Engineer: The target is a DUF5063 domain-containing protein from Bacteroidota: MENPQNDPVYSRQVLELLTVANEYCMFAEKADEYSKNDIVNYFRHILPLLYIKGSVLKPIAVEFPDDAERFLTEESWELIFNTLRNKLYPDDSFWTFQEIGASNTDVVKASLAECLADIYQDLKDFVMLYQKNRHSSRENAVAEISRLFRDHYGEIITKALPALHQLELRRID

The starting design is a 74-residue minibinder: DSFKDFISFLAGNKELTDEEVEELAKLFKAENKSSSPSESDGGFFSIFDLFVSGDSDKFISLLQKLIKKADKKQ

Folding the sequences together gives this model.
């Protein structure tokens, strides 16, 4: 590829996902400032958008895998989780299946706050690694978030969205 | 503000003037003018107007240009 504008780390798909991911993270970090209804409404809308932008992202090769980094601490994750759980009370818990496609699938109790915080973890690491302003860090960020869509946050969206939908139906009823 | 901080970090604080950061912020907000049903939702739904119903070409092109300039300085 002779044109640097065709470098996949600067593709439209990557930059759109980066922008959506940053907005998600900013809202999650400020969630204490919003009502329960605003929180449900925001995530109900941004999760489908995030899914679309994640799903169209193509995997890329990484030249310098040693430049991969993780940024979010357990403490930071717990802060997001506890804030969301408290705001969603008493409607944080919902029933879902442990794993679709497993040889034995149990009905399990899940936490909407945990789902949203786990998505936040994946997105925050992506945004922070991309922001290091090194090409190798951006390659690693894009490669990792592409993998995580398939292996982590993409599936979590599919579990969280029905719960958010049902909370919205109860609000309007 | 947090969107301007995000853009400034992406560019490494080298190639962006205050005018360029403000231009990106205006494109983000200007493409977000829609018939939103709630005033409290106006800031929340800016991203949907930009990427779902609006035209994001100018925003993405400027963002791409500025990020590439920061990378070439490494």
């Amino acid at each position: 590829m002779e044109n640097p504008q065709n470098d996949p780390v600067y593709s439209r798909q990557v930059l759109e996902l980066l922008t959506v991911a940053n907005e998600y993270c900013m809202f999650a970090e400020k969630a204490d400032e919003y009502s329960k209804n605003d929180i449900v409404n925001y995530f109900r809308h941004i999760l489908p958008l995030l899914y679309i932008k994640g799903s169209v992202l193509k995997p890329i090769a990484v030249e310098f895998p040693d430049d991969a980094e993780r940024f979010l601490t357990e403490e930071s994750w717990e802060l997001i989780f506890n804030t969301l759980r408290n705001k969603l009370y008493p409607d944080d818990s919902f029933w879902t299946f442990q794993e679709i496609g497993a040889s034995n699938t149990d009905v399990v109790k899940a936490s909407l706050a945990e789902c949203l915080a786990d998505i936040y973890q994946d997105l925050k690491d992506f945004v922070m690694l991309y922001q290091k302003n090194r090409h190798s860090s951006r390659e690693n960020a894009v490669a990792e978030i592409s993998r995580l869509f398939r292996d982590h946050y993409g599936e979590i969206i599919t579990k969280a969205l029905p719960a958010l939908h049902q909370l919205e139906l109860r609000r309007i009823d | 503000d947090s969107f301007k901080d995000f853009i400034s970090f992406l560019a490494g604080n080298k190639e962006l003037t205050d005018e360029e950061v403000e231009e990106l912020a205006k494109l983000f907000k200007a493409e977000n003018k829609s018939s939103s049903p709630s005033e409290s939702d106006g800031g929340f739904f800016s991203i949907f107007d930009l990427f779902v119903s609006g035209d994001s070409d100018k925003f993405i092109s400027l963002l791409q240009k500025l990020i590439k300039k920061a990378d070439k300085k490494q």

What does the site look like?

Analyst: It is mostly helical. The target offers hydrophobic residues such as L15, L18, F27 and L49, charged ones such as R12, E23 and R138, and loops carrying Y10, Y34 and N133. Every structure and outcome here is computed rather than measured.

Engineer: What is your verdict on S to G at binder position 2: a help, a hindrance, or neither?

Analyst: A predicted help. In the binder's first helix, S2 rests against target M26, which glycine only grazes. Elsewhere, binder D41 gains a backbone hydrogen bond to target Y34, and binder F44 reaches target K30. Removing the side chain may let the binder settle more closely. This design becomes the parent sequence.

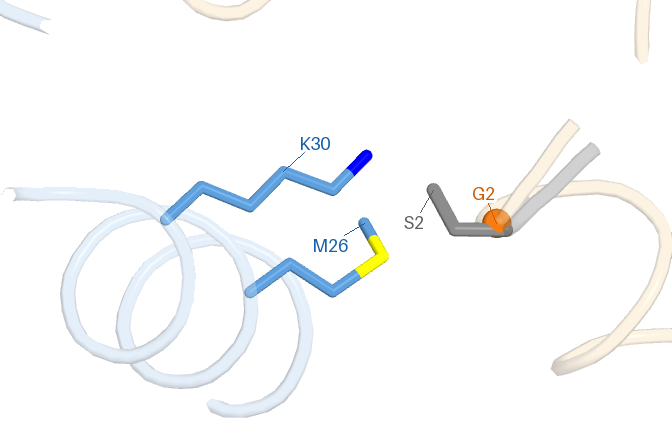
S to G at position 2 with target M26 and K30, showing the old side chain in gray, the new in orange and target residues in blue. The close-ups each come from a single predicted structure, whose polar contacts are dashed; some don't hold up in repeat predictions, and the text doesn't count them.

Engineer: Briefly: F to S at position 9 and binding?

Analyst: The prediction improves. Serine keeps this first-helix position's contact with target Q131 and adds a backbone hydrogen bond to target N133. A small polar residue probably suits these amide-bearing neighbors better than a bulky ring. The mutation joins G2 in the parent sequence.

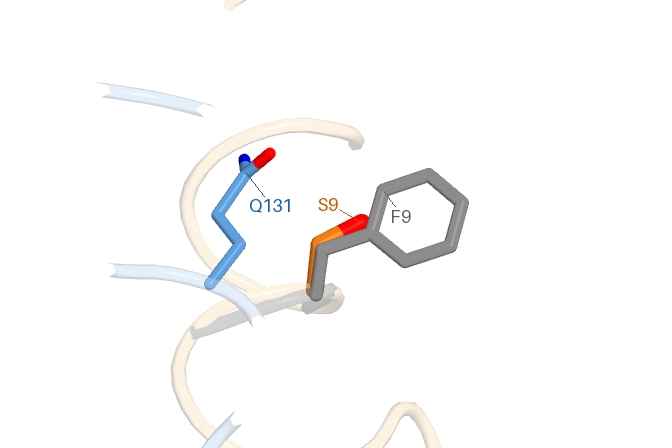
F to S at position 9, with target Q131.

Engineer: True or false: F to V at position 59 would cost the binder some binding.

Analyst: True, and the predicted loss is large. F59, in the fourth helix, lies against target T19, and valine seems too short to reach it. Binder F6 and F28 also lose target V127 and E23 respectively, suggesting that the ring supports the surrounding interface. F59 stays.

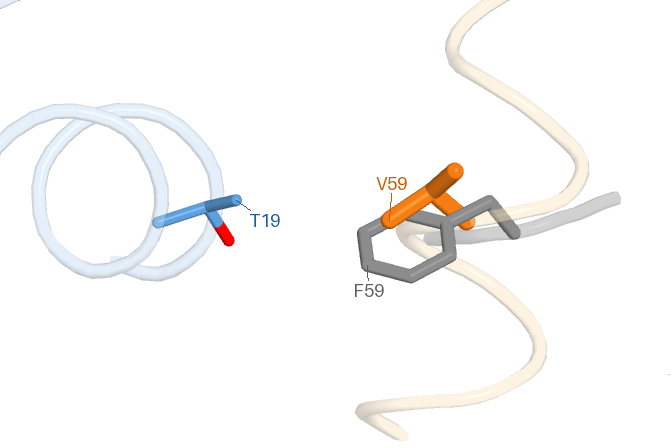
F to V at position 59, with target T19.

Engineer: Give a verdict on F to L at position 28: tighter, looser, or the same?

Analyst: Looser, in the model. From the second helix, F28 covers target T19 and E23, whereas leucine only brushes E23. The binder's D41 and F44 also lose their links to target Y34 and K30 respectively. Hydrophobicity without the ring's breadth appears insufficient, so F28 remains.

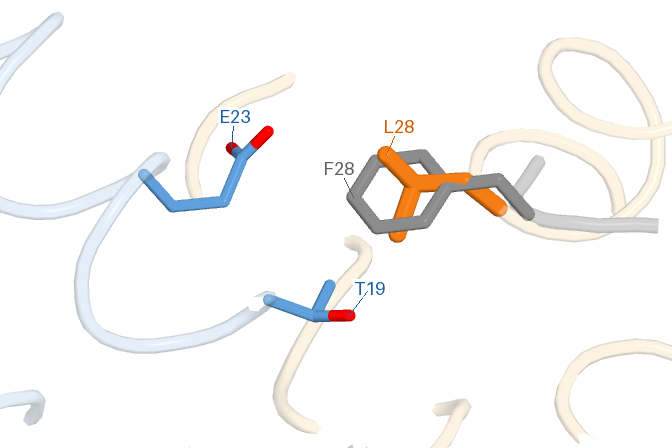
F to L at position 28, with target T19 and E23.

Engineer: Does binding rise after D to N at position 41?

Analyst: No, it is predicted to stay about flat. This loop residue keeps its backbone hydrogen bond to target Y34 and now also leans on that residue, while binder F48 loses target Y42. The negative charge seems dispensable, but the parent sequence keeps D41.

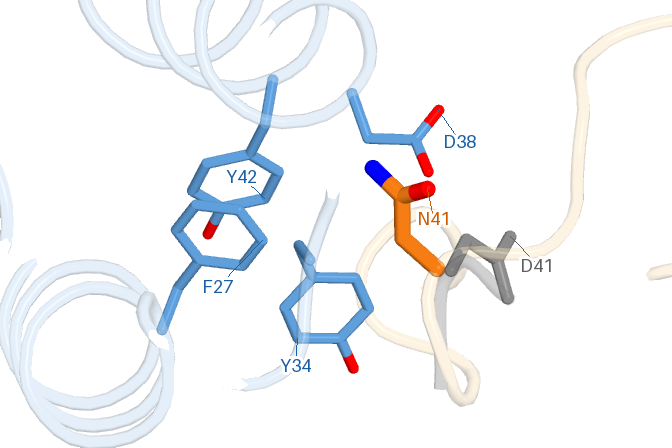
D to N at position 41, with target F27, Y34, D38 and Y42.

Engineer: Is L to H at position 63 a help, a hindrance, or neither?

Analyst: A hindrance, by prediction. Both side chains touch target L15 from the fourth helix, but polar histidine is probably a poorer partner for leucine. Binder S9 gains a hydrogen bond to target Q131, while binder D41 loses its bond to target Y34. L63 is retained.

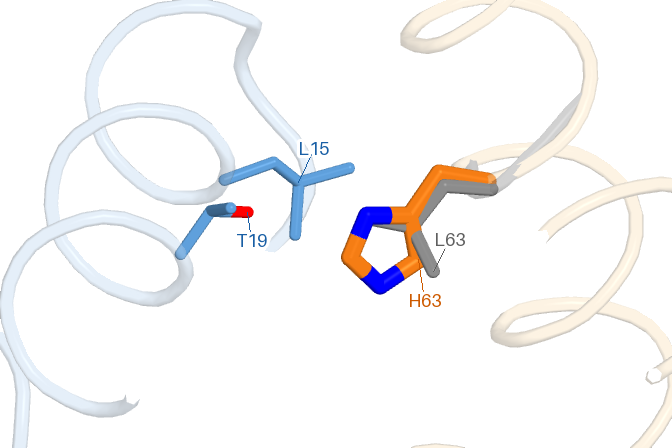
L to H at position 63, with target L15 and T19.

Engineer: What does S to Y at position 40 do to binding?

Analyst: It impairs predicted binding. The loop serine skims target Y34 and D38, and tyrosine finds no lasting partner. The neighboring binder D41 loses its bond to target Y34, so the bulk may displace the loop. The mutation is dropped.

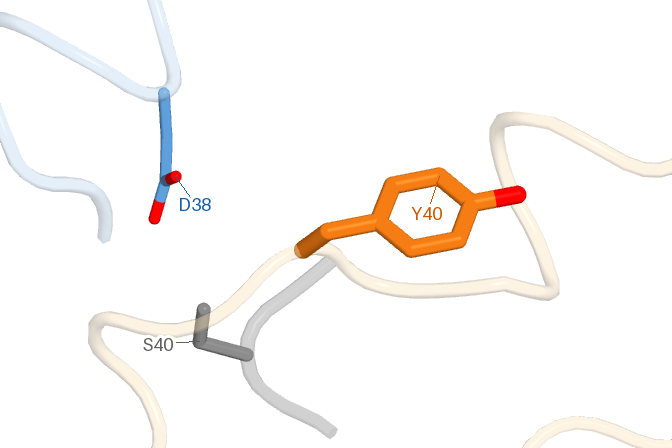
S to Y at position 40, with target D38.

Engineer: True or false: F to M at position 45 would weaken binding.

Analyst: True, some is expected to be lost. In the third helix, F45 nestles against target Y42 and H45. Methionine gives up that histidine and hardly meets the tyrosine. A flat ring likely fits those two rings better than a flexible chain, and F45 stays.

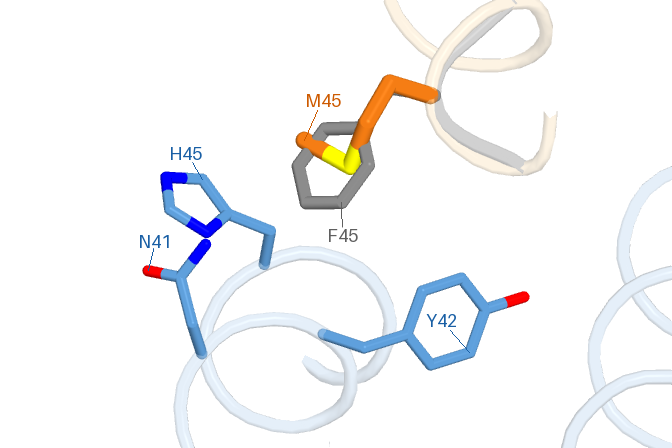
F to M at position 45, with target N41, Y42 and H45.

Engineer: With F to E at position 44, is binding tighter, looser, or the same?

Analyst: Looser, as computed. F44, also in the third helix, sits among target M26, F27, K30, Y34 and Y42. Glutamate holds on to none of them. Burying a charge in this largely aromatic patch is presumably costly, even with a lysine nearby. The parent sequence is unchanged.

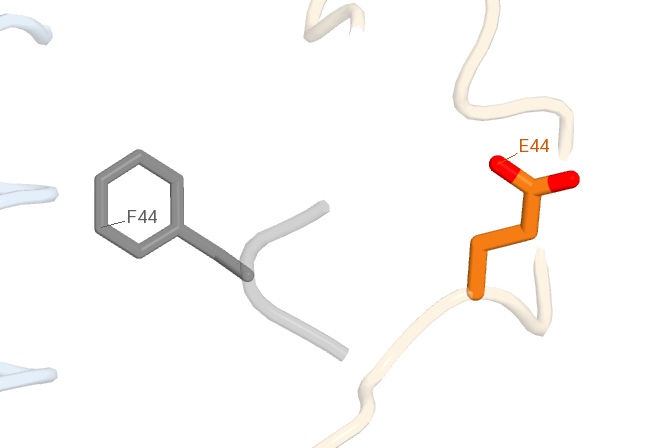
F to E at position 44, with the old binder laid onto the new pose and no target residue near enough to draw.

Engineer: Determine whether binding rises after V to P at position 52.

Analyst: No, predicted binding falls sharply. V52 makes only glancing contact with target L49, and proline loses even that. Proline cannot donate a backbone hydrogen bond, so it may distort the third helix. Consistent with that, binder F44 in the same helix loses target M26 and K30. V52 stays.

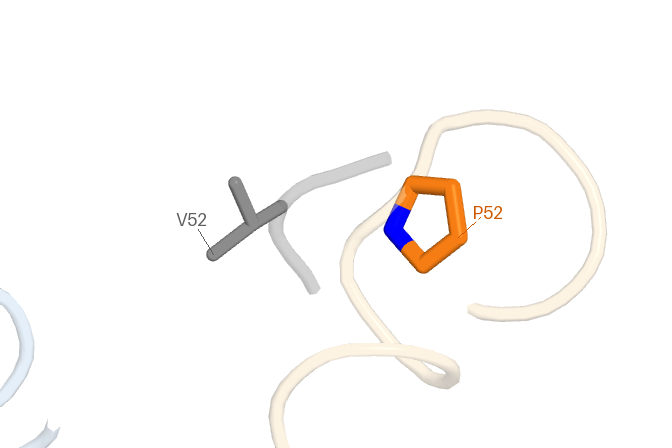
V to P at position 52, with the old binder laid onto the new pose and no target residue near enough to draw.

Engineer: And I to P at position 67: help, hindrance, or neither?

Analyst: A modelled hindrance. Proline keeps the isoleucine's contact with target Y10 and adds target P4. Farther along the fourth helix, however, binder K68 loses its contact with that tyrosine, and binder D71 its hydrogen bond to it. A disturbed helix could outweigh the additions, so I67 remains.

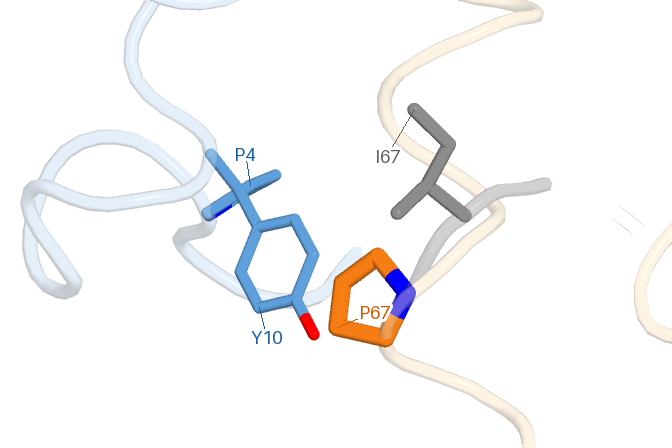
I to P at position 67, with target P4 and Y10 and the old binder laid onto the new pose.

Engineer: In short: D to F at position 41 and binding?

Analyst: No real effect is predicted. Phenylalanine keeps the backbone bond to target Y34 and adds contacts with target F27, Y34 and D38. Why these bring no gain is unclear. As with asparagine, the backbone bond survives the change of side chain. D41 stays.

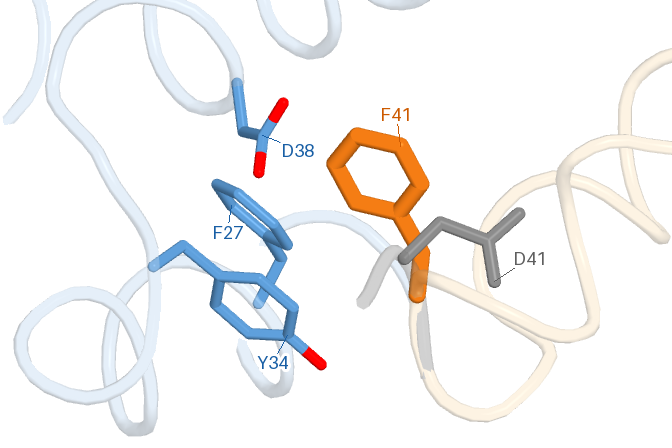
D to F at position 41, with target F27, Y34 and D38.

Engineer: True or false: K to I at position 68 would cost some binding.

Analyst: False; it gains predicted binding. In the fourth helix, lysine touches target Y10 and hydrogen-bonds to the backbone of target P4. Isoleucine gives up that bond but fits against P4, Q5 and Y10, while binder F51 gains target L49. A compact hydrophobic group plausibly suits the proline and tyrosine rings. I68 enters the parent sequence.

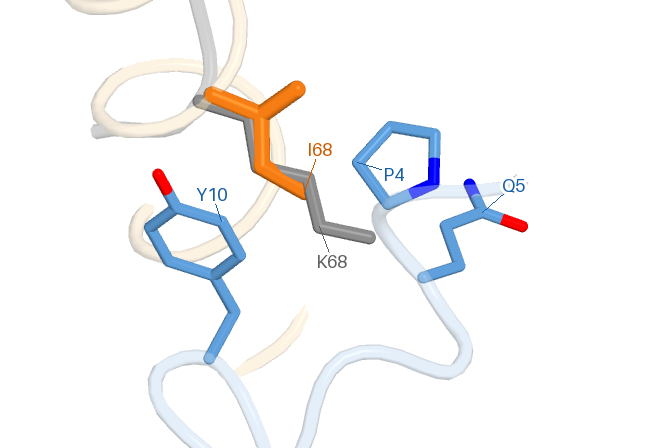
K to I at position 68, with target P4, Q5 and Y10.

Engineer: Your verdict on F to N at position 6: tighter, looser, or the same?

Analyst: Much looser, in the prediction. F6 spans target L18, T19, N22 and V127, whereas asparagine meets only target M26. Binder S9 loses its bond to target N133, and binder L10 trades target Y130 for N22. The first helix seems to slip without its hydrophobic anchor, so F6 is kept.

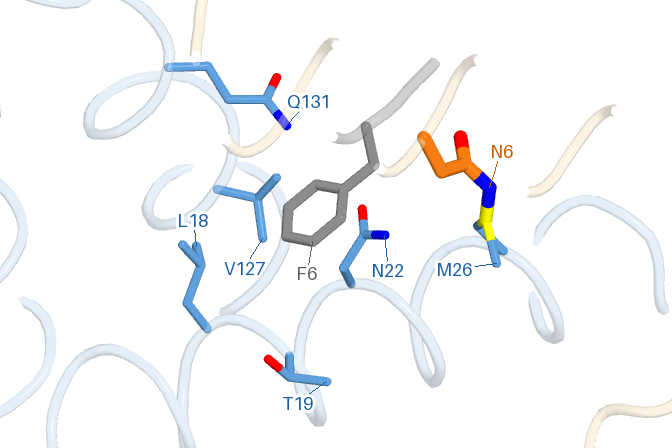
F to N at position 6, with target L18, T19, N22, M26, V127 and Q131.

Engineer: Does binding rise after S to G at position 46?

Analyst: No, it is predicted to fall. Neither residue has a persistent target contact, so direct interactions do not explain it. Glycine may loosen the third helix, where binder F51 loses target L49 and binder F45 picks up target N41. S46 stays.

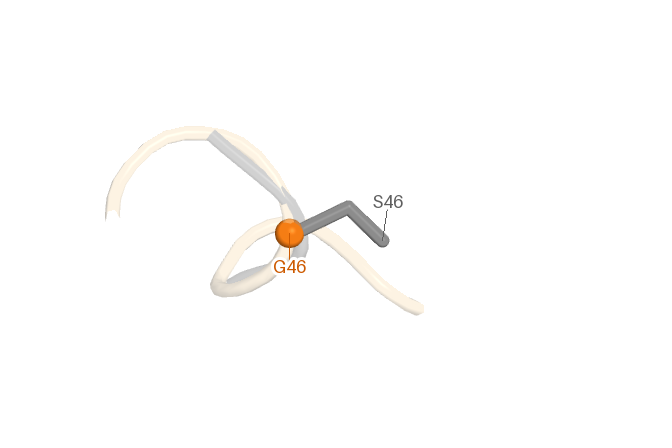
S to G at position 46, with no target residue near enough to draw.

Engineer: Which design comes out best overall?

Analyst: The one carrying G2, S9 and I68. It is predicted to bind far better than the start, with a confidently modelled interface.

Its sequence is: DGFKDFISSLAGNKELTDEEVEELAKLFKAENKSSSPSESDGGFFSIFDLFVSGDSDKFISLLQKLIIKADKKQ

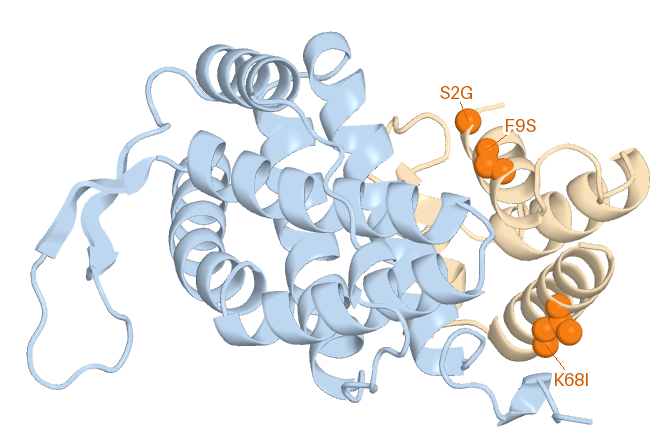
The whole final complex, with the target pale blue, the binder pale orange and side chains that differ from the start as orange spheres.

Engineer: So what does this target want from a binder?

Analyst: The predictions favor broad aromatic coverage: binder F6 over target L18 and V127, F28 and F59 at target T19, and F44 and F45 among the rings around target Y42. They favor aliphatic side chains at binder 63, against target L15, and at 67 and 68, by target Y10. Small residues suit binder 2 and 9, while 41 tolerates varied side chains.

Binder I47, F48 and F51 add hydrophobic contact, and D57 and D71 form salt bridges with target R12 and R138 respectively, though no mutation tests these positions.

The predictions argue against shrinking the aromatic anchors, making hydrophobic contacts polar, or putting a bulky ring at binder 40. They also disfavor proline at 52 or 67 and glycine at 46, probably because the helices must hold their shape to present the contacting side chains.